The surface covered by this binder is built from strands and their neighboring loops in a superoxide dismutase copper/zinc binding domain-containing protein from Callorhinchus milii. The binder is a 63-residue miniprotein with two helices and an extended N-terminal loop. All structures and binding effects here are computed, and none has been tested experimentally.

Target sequence: MKNIFVGKVQFAQCHINSQKNSELTGLILFRQKTEDSNIESRIKVNGLNPGKYAVGMFHAIHIHEYGERFESCESTGPHFNPYNRKHPLHVGDLSNVYLKSNTTILFYPNVKGTFFGSNSLYGRSVVVSENEDDKGNGSNKLSELDGNSGRSLSCCTIAVADNFLWLNVVEKLRFPG

Starting binder sequence: VSKPYHIEDYLSKEDLEELDKMAKEYDNLSKEGQLKAELEMEELQLKKFEEYKKKKEEEERRQ

Backbone model:
């Protein structure tokens, strides 16, 4: 059975939709060429309202265990942590994004995790938080739990995708059709 | 096991400021201008990542 599922390139997309009168939108794309490859990601986040969160700061990005329910980022659960590690060693402990303007475009060449097997990132969520992830270096218990990242600003469920957005958006290839 | 690459590992504060300059004008550009700006921002980030990756590979060879 190994060769039936060998090596097919995996693509995923995460549409950050505006939640009620949303101040934040975005499109996060993923590619994993093989089971042994790093996950690459392109993150575009738009529409940051200075009155709702700190502009000109890093904001945590994490993968949470569950997809969103009823447009609620609170329903996404804890950081995805299939190997029972402490923060910041969860699989879902990605990084911080710098939000100094309305539009942020970032490329992460090495996202932890995999789209293959039972610990796949498919169906889980990406959450953008109000605060910077302190990477476990804070002086309180929350530092070891979520990096003191605070409340969720926005989230999206990680969906299976074909290669269209990656080729058109990330690689900027032009299709005749 | 090697540490995953985070954006702040390969982009300096100065690099982030340059990206912010490009981004400030982004929303006011035409669609064509936005695609060009995205390419420039992404190329900067990829260039910095490759430089960082080469530096880390060289450091590992020396040890």
């Amino acid at each position: 059975m190994k060769n039936i599922f060998v090596g097919k390139v995996q693509f995923a997309q995460c549409h950050i939709n505006s939640q009620k009168n949303s101040e934040l939108t975005g499109l996060i794309l993923f590619r994993q060429k093989t089971e042994d490859s790093n996950i690459e990601s392109r993150i575009k986040v738009n529409g940051l309202n200075p009155g709702k969160y700190a502009v000109g700061m890093f904001h945590a990005i994490h993968i949470h265990e569950y997809g969103e329910r009823f447009e609620s980022c609170e329903s996404t659960g804890p950081h995805f942590n299939p190997y029972n590690r402490k923060h910041p060693l969860h699989v879902g402990d990605l990084s911080n994004v710098y939000l100094k303007s309305n539009t942020t475009i970032l490329f992460y060449p090495n996202v932890k995790g995999t789209f293959f097997g039972s610990n796949s990132l498919y169906g889980r969520s990406v959450v953008v938080s109000e605060n910077e992830d302190d990477k476990g270096n804070g002086s309180n218990k929350l530092s070891e739990l979520d990096g003191n990242s605070g409340r969720s600003l926005s989230c999206c469920t990680i969906a299976v995708a074909d290669n269209f957005l990656w080729l058109n958006v990330v690689e900027k290839l032009r299709f005749p059709g | 096991v090697s540490k995953p690459y985070h954006i702040e590992d390969y982009l300096s504060k100065e690099d982030l400021e340059e990206l912010d300059k490009m981004a400030k004008e982004y929303d006011n550009l035409s669609k064509e201008g936005q695609l060009k700006a995205e390419l420039e921002m992404e190329e900067l980030q990829l260039k910095k990542f490759e430089e960082y990756k080469k530096k880390k590979e060289e450091e590992e060879r020396r040890q």

Every mutation is in the binder. Each variant is made from the current lead, initially the starting design, and compared with it.

What happens on changing methionine 41 to glutamate, in the second helix?

Result: Predicted affinity decreases, and the mutation is dropped. Met41 rests against the target's Ile105, whereas the variant cannot be placed reliably. A charged carboxylate is probably a poor partner for that nonpolar side chain.

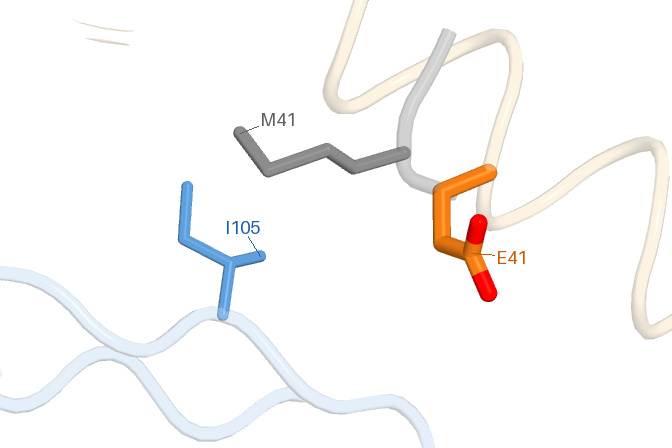
Methionine 41 to glutamate beside target Ile105, with the variant overlaid on the earlier pose (old side chain gray, new orange, target residues blue). Here and below, any dashes link polar atoms that lie close in one sampled model; the discussion ignores those that don't recur across predictions.

How does the binder respond to changing glutamate 38 to glycine and glutamate 42 to asparagine, in the same helix?

Result: It becomes a poorer predicted binder, so both glutamates stay. Glu38 forms salt bridges with the target's Arg42, Lys44 and Lys172 and touches Ile105, while Glu42 also pairs with target Arg42. The variant's position is uncertain. Losing negative charge opposite this basic patch may be responsible, though glycine can also destabilize a helix.

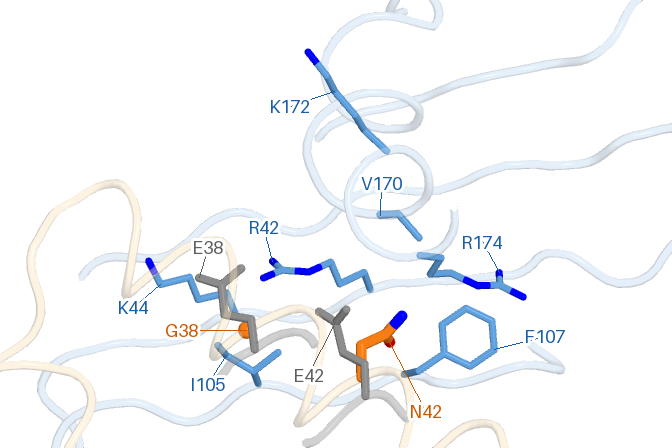
Glutamate 38 to glycine and glutamate 42 to asparagine, with target Arg42, Lys44, Ile105 and Lys172.

What about two loop mutations, glutamate 8 to serine and aspartate 27 to histidine?

Result: Predicted affinity is lower, and neither is kept. Glu8 hydrogen bonds to the target's Ser95 and pairs with Lys135, and Asp27 hydrogen bonds to target Thr103. The variant has no dependable binding geometry, and either substitution could be the cause.

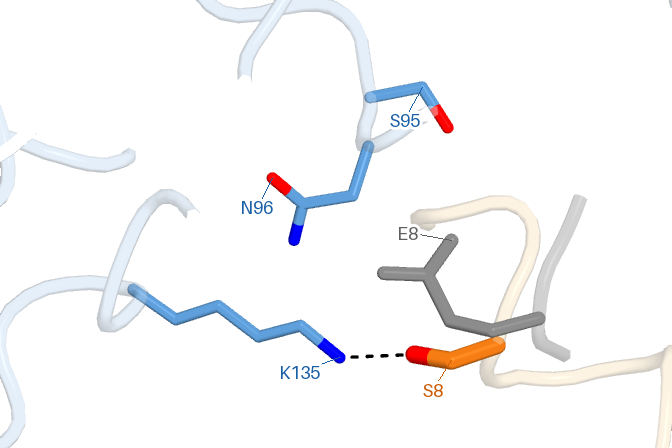
Glutamate 8 to serine near target Ser95, Asn96 and Lys135.

What follows from changing glutamine 45 to leucine, in the second helix?

Result: The lead is unchanged, because predicted affinity decreases. Gln45 hydrogen bonds to the target backbone at Ile105 and Phe107 and lies against Leu106. Leucine's side chain cannot form such bonds, which may explain why the variant finds no well-defined placement.

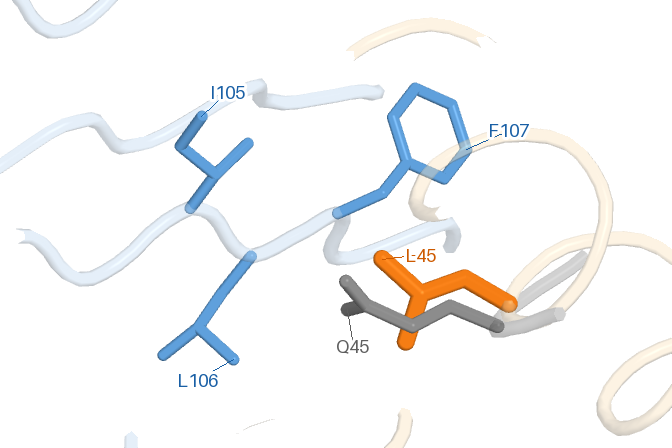
Glutamine 45 to leucine, with the variant overlaid on the earlier pose beside target Ile105, Leu106 and Phe107.

In the first helix, what is the effect of leucine 16 to phenylalanine?

Result: Predicted affinity is much higher, and this variant becomes the lead. Leu16 contacts the target's Phe58 and Tyr98, and Phe16 keeps both while also reaching Leu106. The larger, flat ring probably fills this aromatic patch more completely. Elsewhere, binder Glu17 gains a hydrogen bond to target Tyr98, while binder Glu38 loses its salt bridge to Lys44.

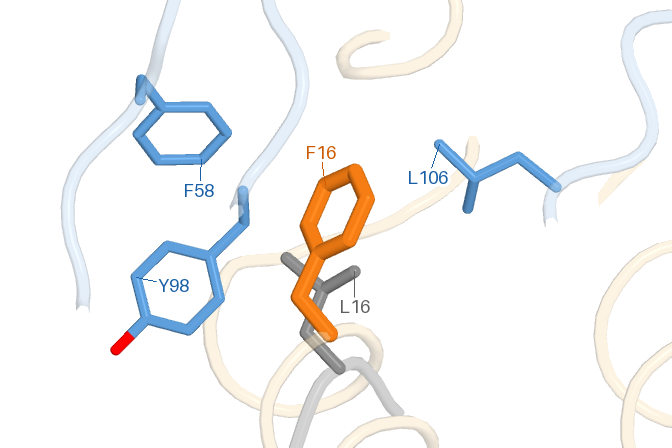
Leucine 16 to phenylalanine among target Phe58, Tyr98 and Leu106.

At the N-terminus, what does valine 1 to methionine do?

Result: Predicted affinity is about the same, and valine stays. Neither side chain makes lasting contact with the target.

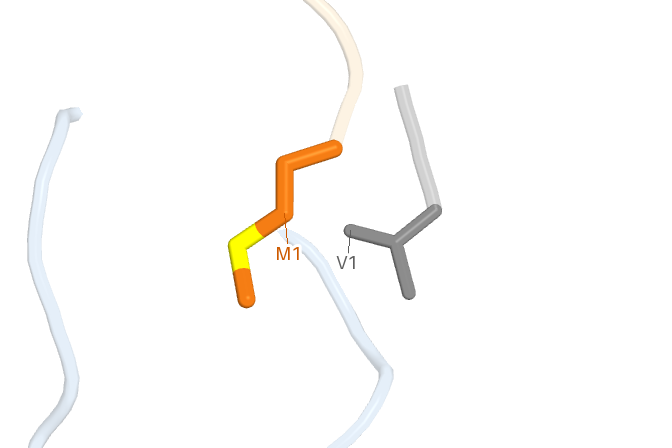
Valine 1 to methionine, with the old binder overlaid on the new pose and no target residue close enough to draw.

How does leucine 11 to glutamine, just before the first helix, compare?

Result: This is a poorer predicted binder and is set aside. Leu11 only grazes the target's Leu106, and Gln11 has no persistent contact. However, binder Tyr10 loses its hydrogen bond to the target's Phe107 backbone, and binder Glu17 loses its bond to Tyr98. The leucine may help position its neighbors.

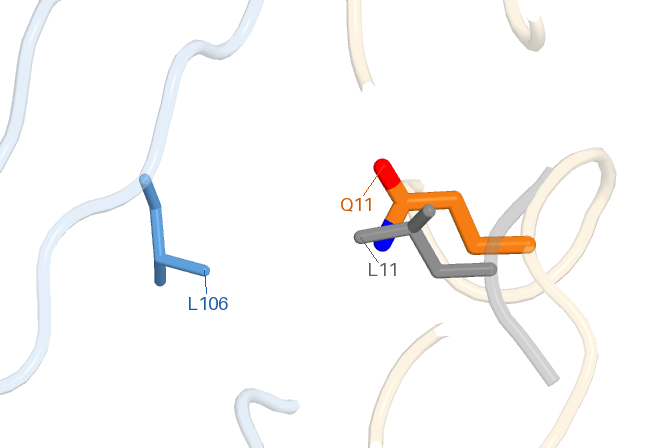
Leucine 11 to glutamine near target Leu106.

What comes of lysine 24 to arginine, in the loop between the helices?

Result: There is little change in predicted affinity, and lysine remains. Lys24 brushes the target's Ser101, while Arg24 sits near target Lys100. That meeting of like charges carries no evident cost, perhaps because water screens them.

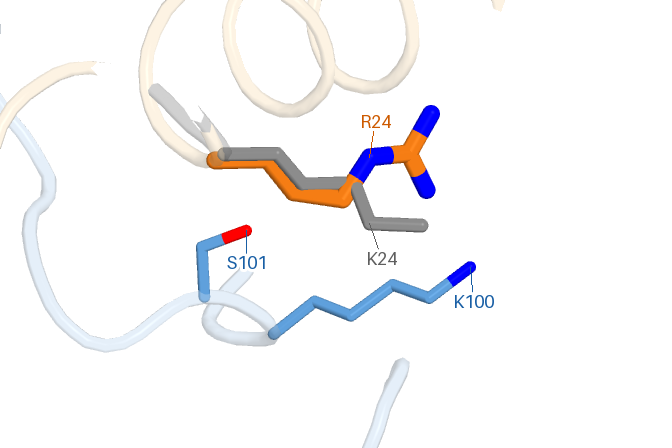
Lysine 24 to arginine near target Lys100 and Ser101.

Back at the N-terminus, what happens with valine 1 to tyrosine?

Result: Predicted affinity decreases sharply, so the lead stands. Where valine has no steady partner, Tyr1 hydrogen bonds to the target's His62 and Asp133 and touches Pro88, Asp93, Leu94, Ser95 and Lys135. The binder also adopts a different pose, so these contacts may come at the expense of its fit elsewhere.

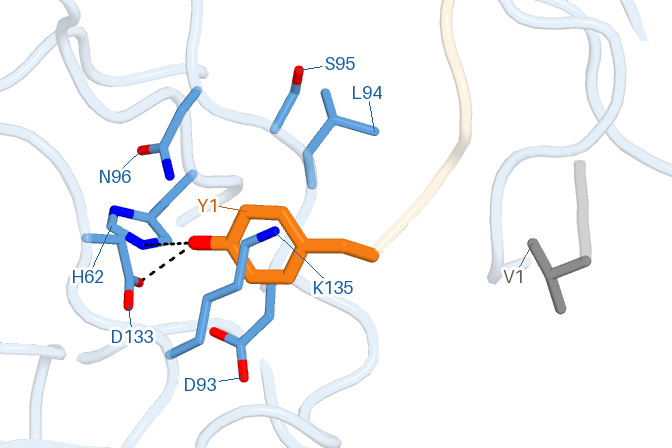
Valine 1 to tyrosine, with the old binder overlaid on the new pose near target His62, Asp93, Ser95, Asp133 and Lys135.

What if both helices change, with phenylalanine 16 to isoleucine and glutamine 45 to serine?

Result: Predicted affinity is far lower, and both mutations are discarded. Ile16 still meets the target's Phe58 and Tyr98 but no longer reaches Leu106. Ser45 keeps the hydrogen bond to the target's Phe107 backbone but loses Ile105 and Leu106. Binder Glu17 also lets go of target Tyr98 and Lys100. Both replacements may be too small, though their effects cannot be separated here.

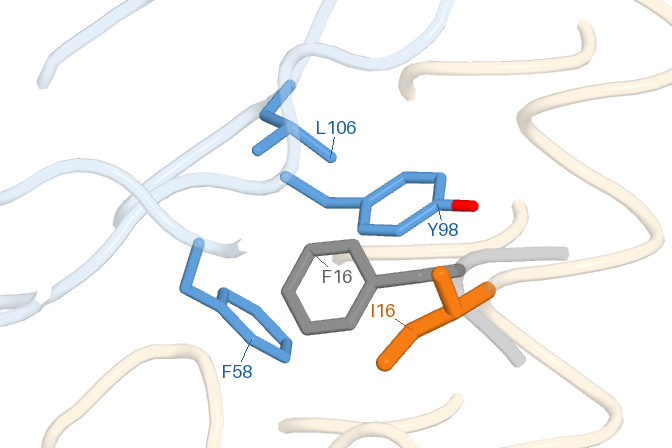
Phenylalanine 16 to isoleucine beside target Phe58, Tyr98 and Leu106.

In the N-terminal loop, what do isoleucine 7 to serine and glutamate 8 to glutamine do together?

Result: They give a much poorer predicted binder and are not retained. Ile7 nestles against the target's Ser95 and Tyr108, while Ser7 gives up Tyr108, touches Leu106 and adds hydrogen bonds to Ser95 and Asn96. Gln8 hydrogen bonds to target Asn96 and Glu132 but lacks glutamate's salt bridge to Lys135. The new polar contacts apparently cannot make up for the combined loss of nonpolar bulk and charge.

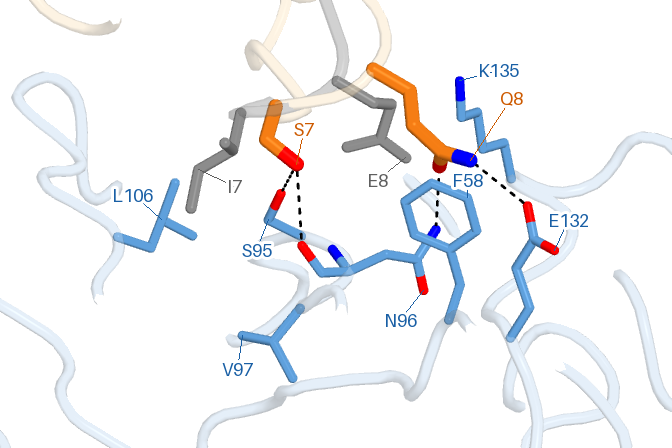
Isoleucine 7 to serine and glutamate 8 to glutamine, with target Ser95, Asn96, Leu106, Glu132 and Lys135.

One position earlier, what is the effect of histidine 6 to asparagine?

Result: Predicted affinity holds roughly steady, and histidine stays. His6 leans on the target's Leu94 and Ser95, which Asn6 only skims, suggesting that the ring contributes little.

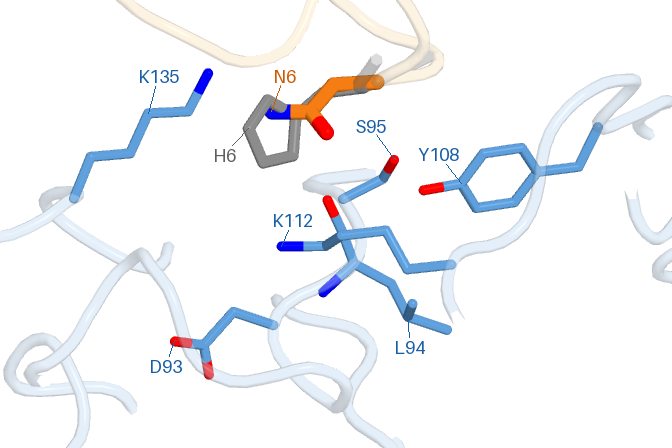
Histidine 6 to asparagine near target Leu94, Ser95, Tyr108 and Lys135.

How does this loop respond to proline 4 to tyrosine with isoleucine 7 to methionine?

Result: Predicted affinity increases, and both mutations enter the new lead. Pro4 touches the target's Lys112, whereas Tyr4 also covers Asn110 and Val111. Met7 preserves isoleucine's backbone hydrogen bond to target Ser95 and its contacts with Ser95 and Tyr108, and extends to Val97 and Leu106. Broader packing plausibly explains the gain, but neither mutation can be credited alone.

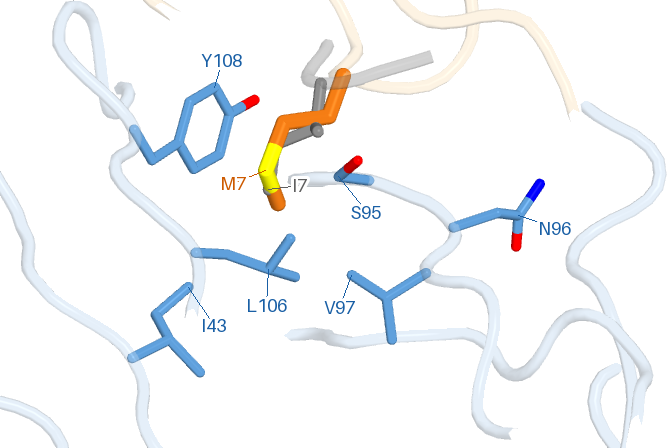
Isoleucine 7 to methionine among target Ser95, Val97, Leu106 and Tyr108.

Returning to the first helix, what does phenylalanine 16 to lysine do?

Result: Predicted affinity is much lower, so phenylalanine is kept. In the current lead, Phe16 contacts the target's Phe58 and Tyr98, but Lys16 meets only Phe58. Binder Lys13 and Glu17 also stop packing against Tyr98. A flexible, charged chain seems a poor substitute for a ring on this aromatic surface.

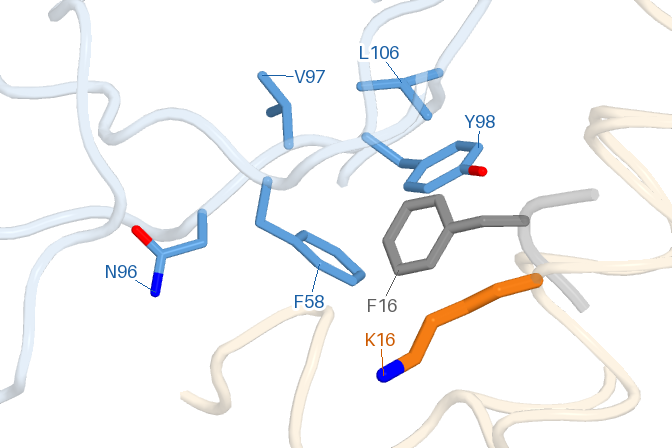
Phenylalanine 16 to lysine beside target Phe58, Tyr98 and Leu106.

Farther along the second helix, what about phenylalanine 49 to tyrosine and lysine 54 to alanine?

Result: The variant is a comparable predicted binder, and neither mutation is adopted. Tyr49 still rests on the target's Pro109, although it loses phenylalanine's contact with Asn110. Position 54 has no stable target contact with either side chain.

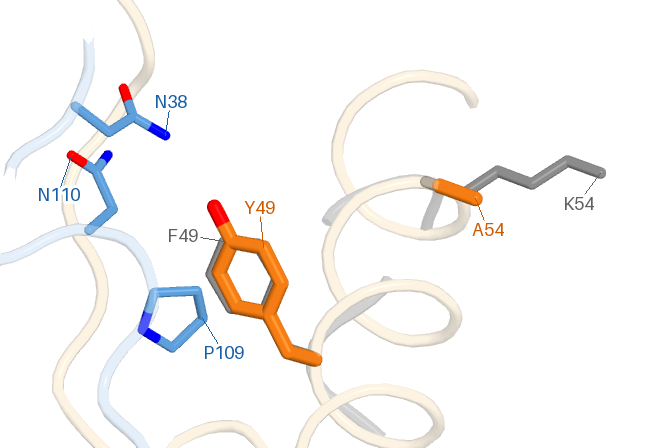
Phenylalanine 49 to tyrosine and lysine 54 to alanine, with target Asn38, Pro109 and Asn110.

What happens when histidine 6 to asparagine is paired with aspartate 20 to serine, in the first helix?

Result: Predicted affinity is essentially unchanged, as is the lead. Asn6 keeps histidine's contact with the target's Ser95 but not Lys135. Ser20 stays against target Lys100 and loses aspartate's hydrogen bonds to Ser101, so those bonds appear dispensable in this combination.

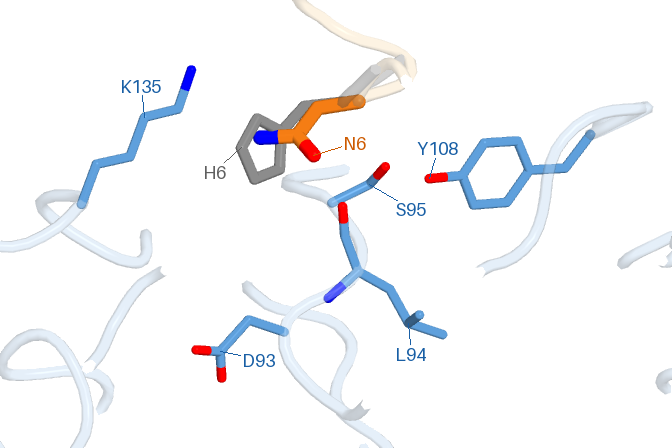
Histidine 6 to asparagine near target Leu94, Ser95 and Lys135.

Near the N-terminus, what follows from lysine 3 to asparagine?

Result: Lysine stays, as predicted affinity barely moves. Both residues hydrogen bond to the target's Asn110 through their own backbone, which probably makes the side chain unimportant.

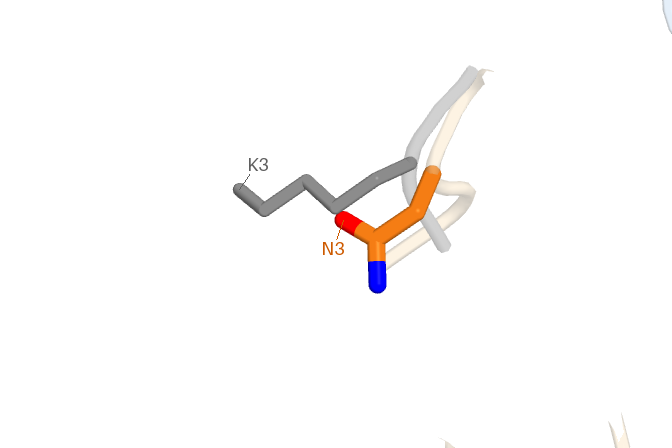
Lysine 3 to asparagine, with no target residue close enough to draw.

In the first helix, how does lysine 13 to arginine compare?

Result: Predicted affinity is similar, and the mutation is not carried forward. Lys13 lies against the target's Tyr98, and Arg13 touches Phe58 as well, with no apparent benefit.

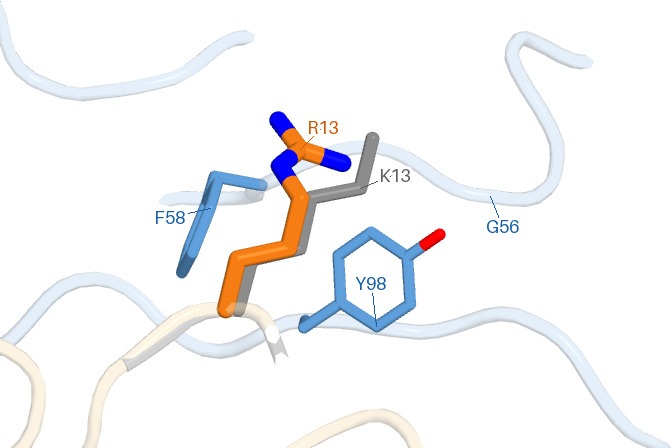
Lysine 13 to arginine beside target Phe58 and Tyr98.

The best design overall carries leucine 16 to phenylalanine, proline 4 to tyrosine and isoleucine 7 to methionine. Its interface is modeled with confidence, and its predicted affinity is far higher than the starting design's.

Final binder sequence: VSKYYHMEDYLSKEDFEELDKMAKEYDNLSKEGQLKAELEMEELQLKKFEEYKKKKEEEERRQ

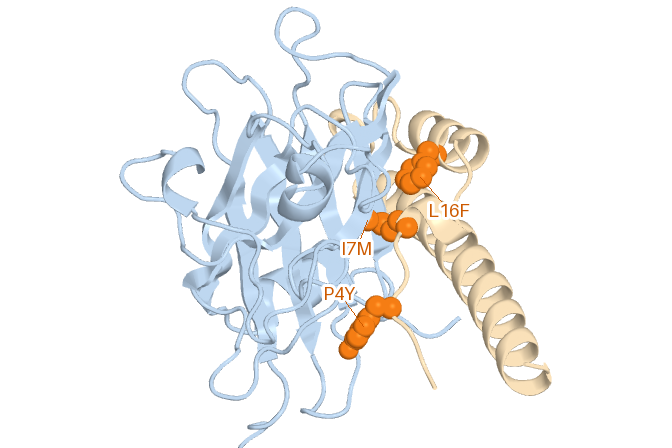
The whole final complex, with the target pale blue, the binder pale orange and the side chains that differ from the start as orange spheres.

Against this target, the predictions most clearly favor an aromatic ring at binder position 16, facing target Phe58 and Tyr98. They also favor binder Tyr4 and Met7 as a pair, the first along target Asn110 to Lys112 and the second reaching Val97, Leu106 and Tyr108. Nonpolar side chains are preferred at binder position 41, against target Ile105, and at position 11, and glutamine at position 45, where it can hydrogen bond to the target's strand backbone. Acidic residues seem worth keeping at binder position 8, opposite target Lys135, and at 38 and 42, near target Arg42, although that evidence comes only from paired mutations.

Binder positions 3, 6, 13, 20, 24, 49 and 54 tolerate the substitutions tried. The predictions argue against charges on the nonpolar patches, against leucine at binder position 45, and against a tyrosine at position 1, whose added contacts come with a different pose.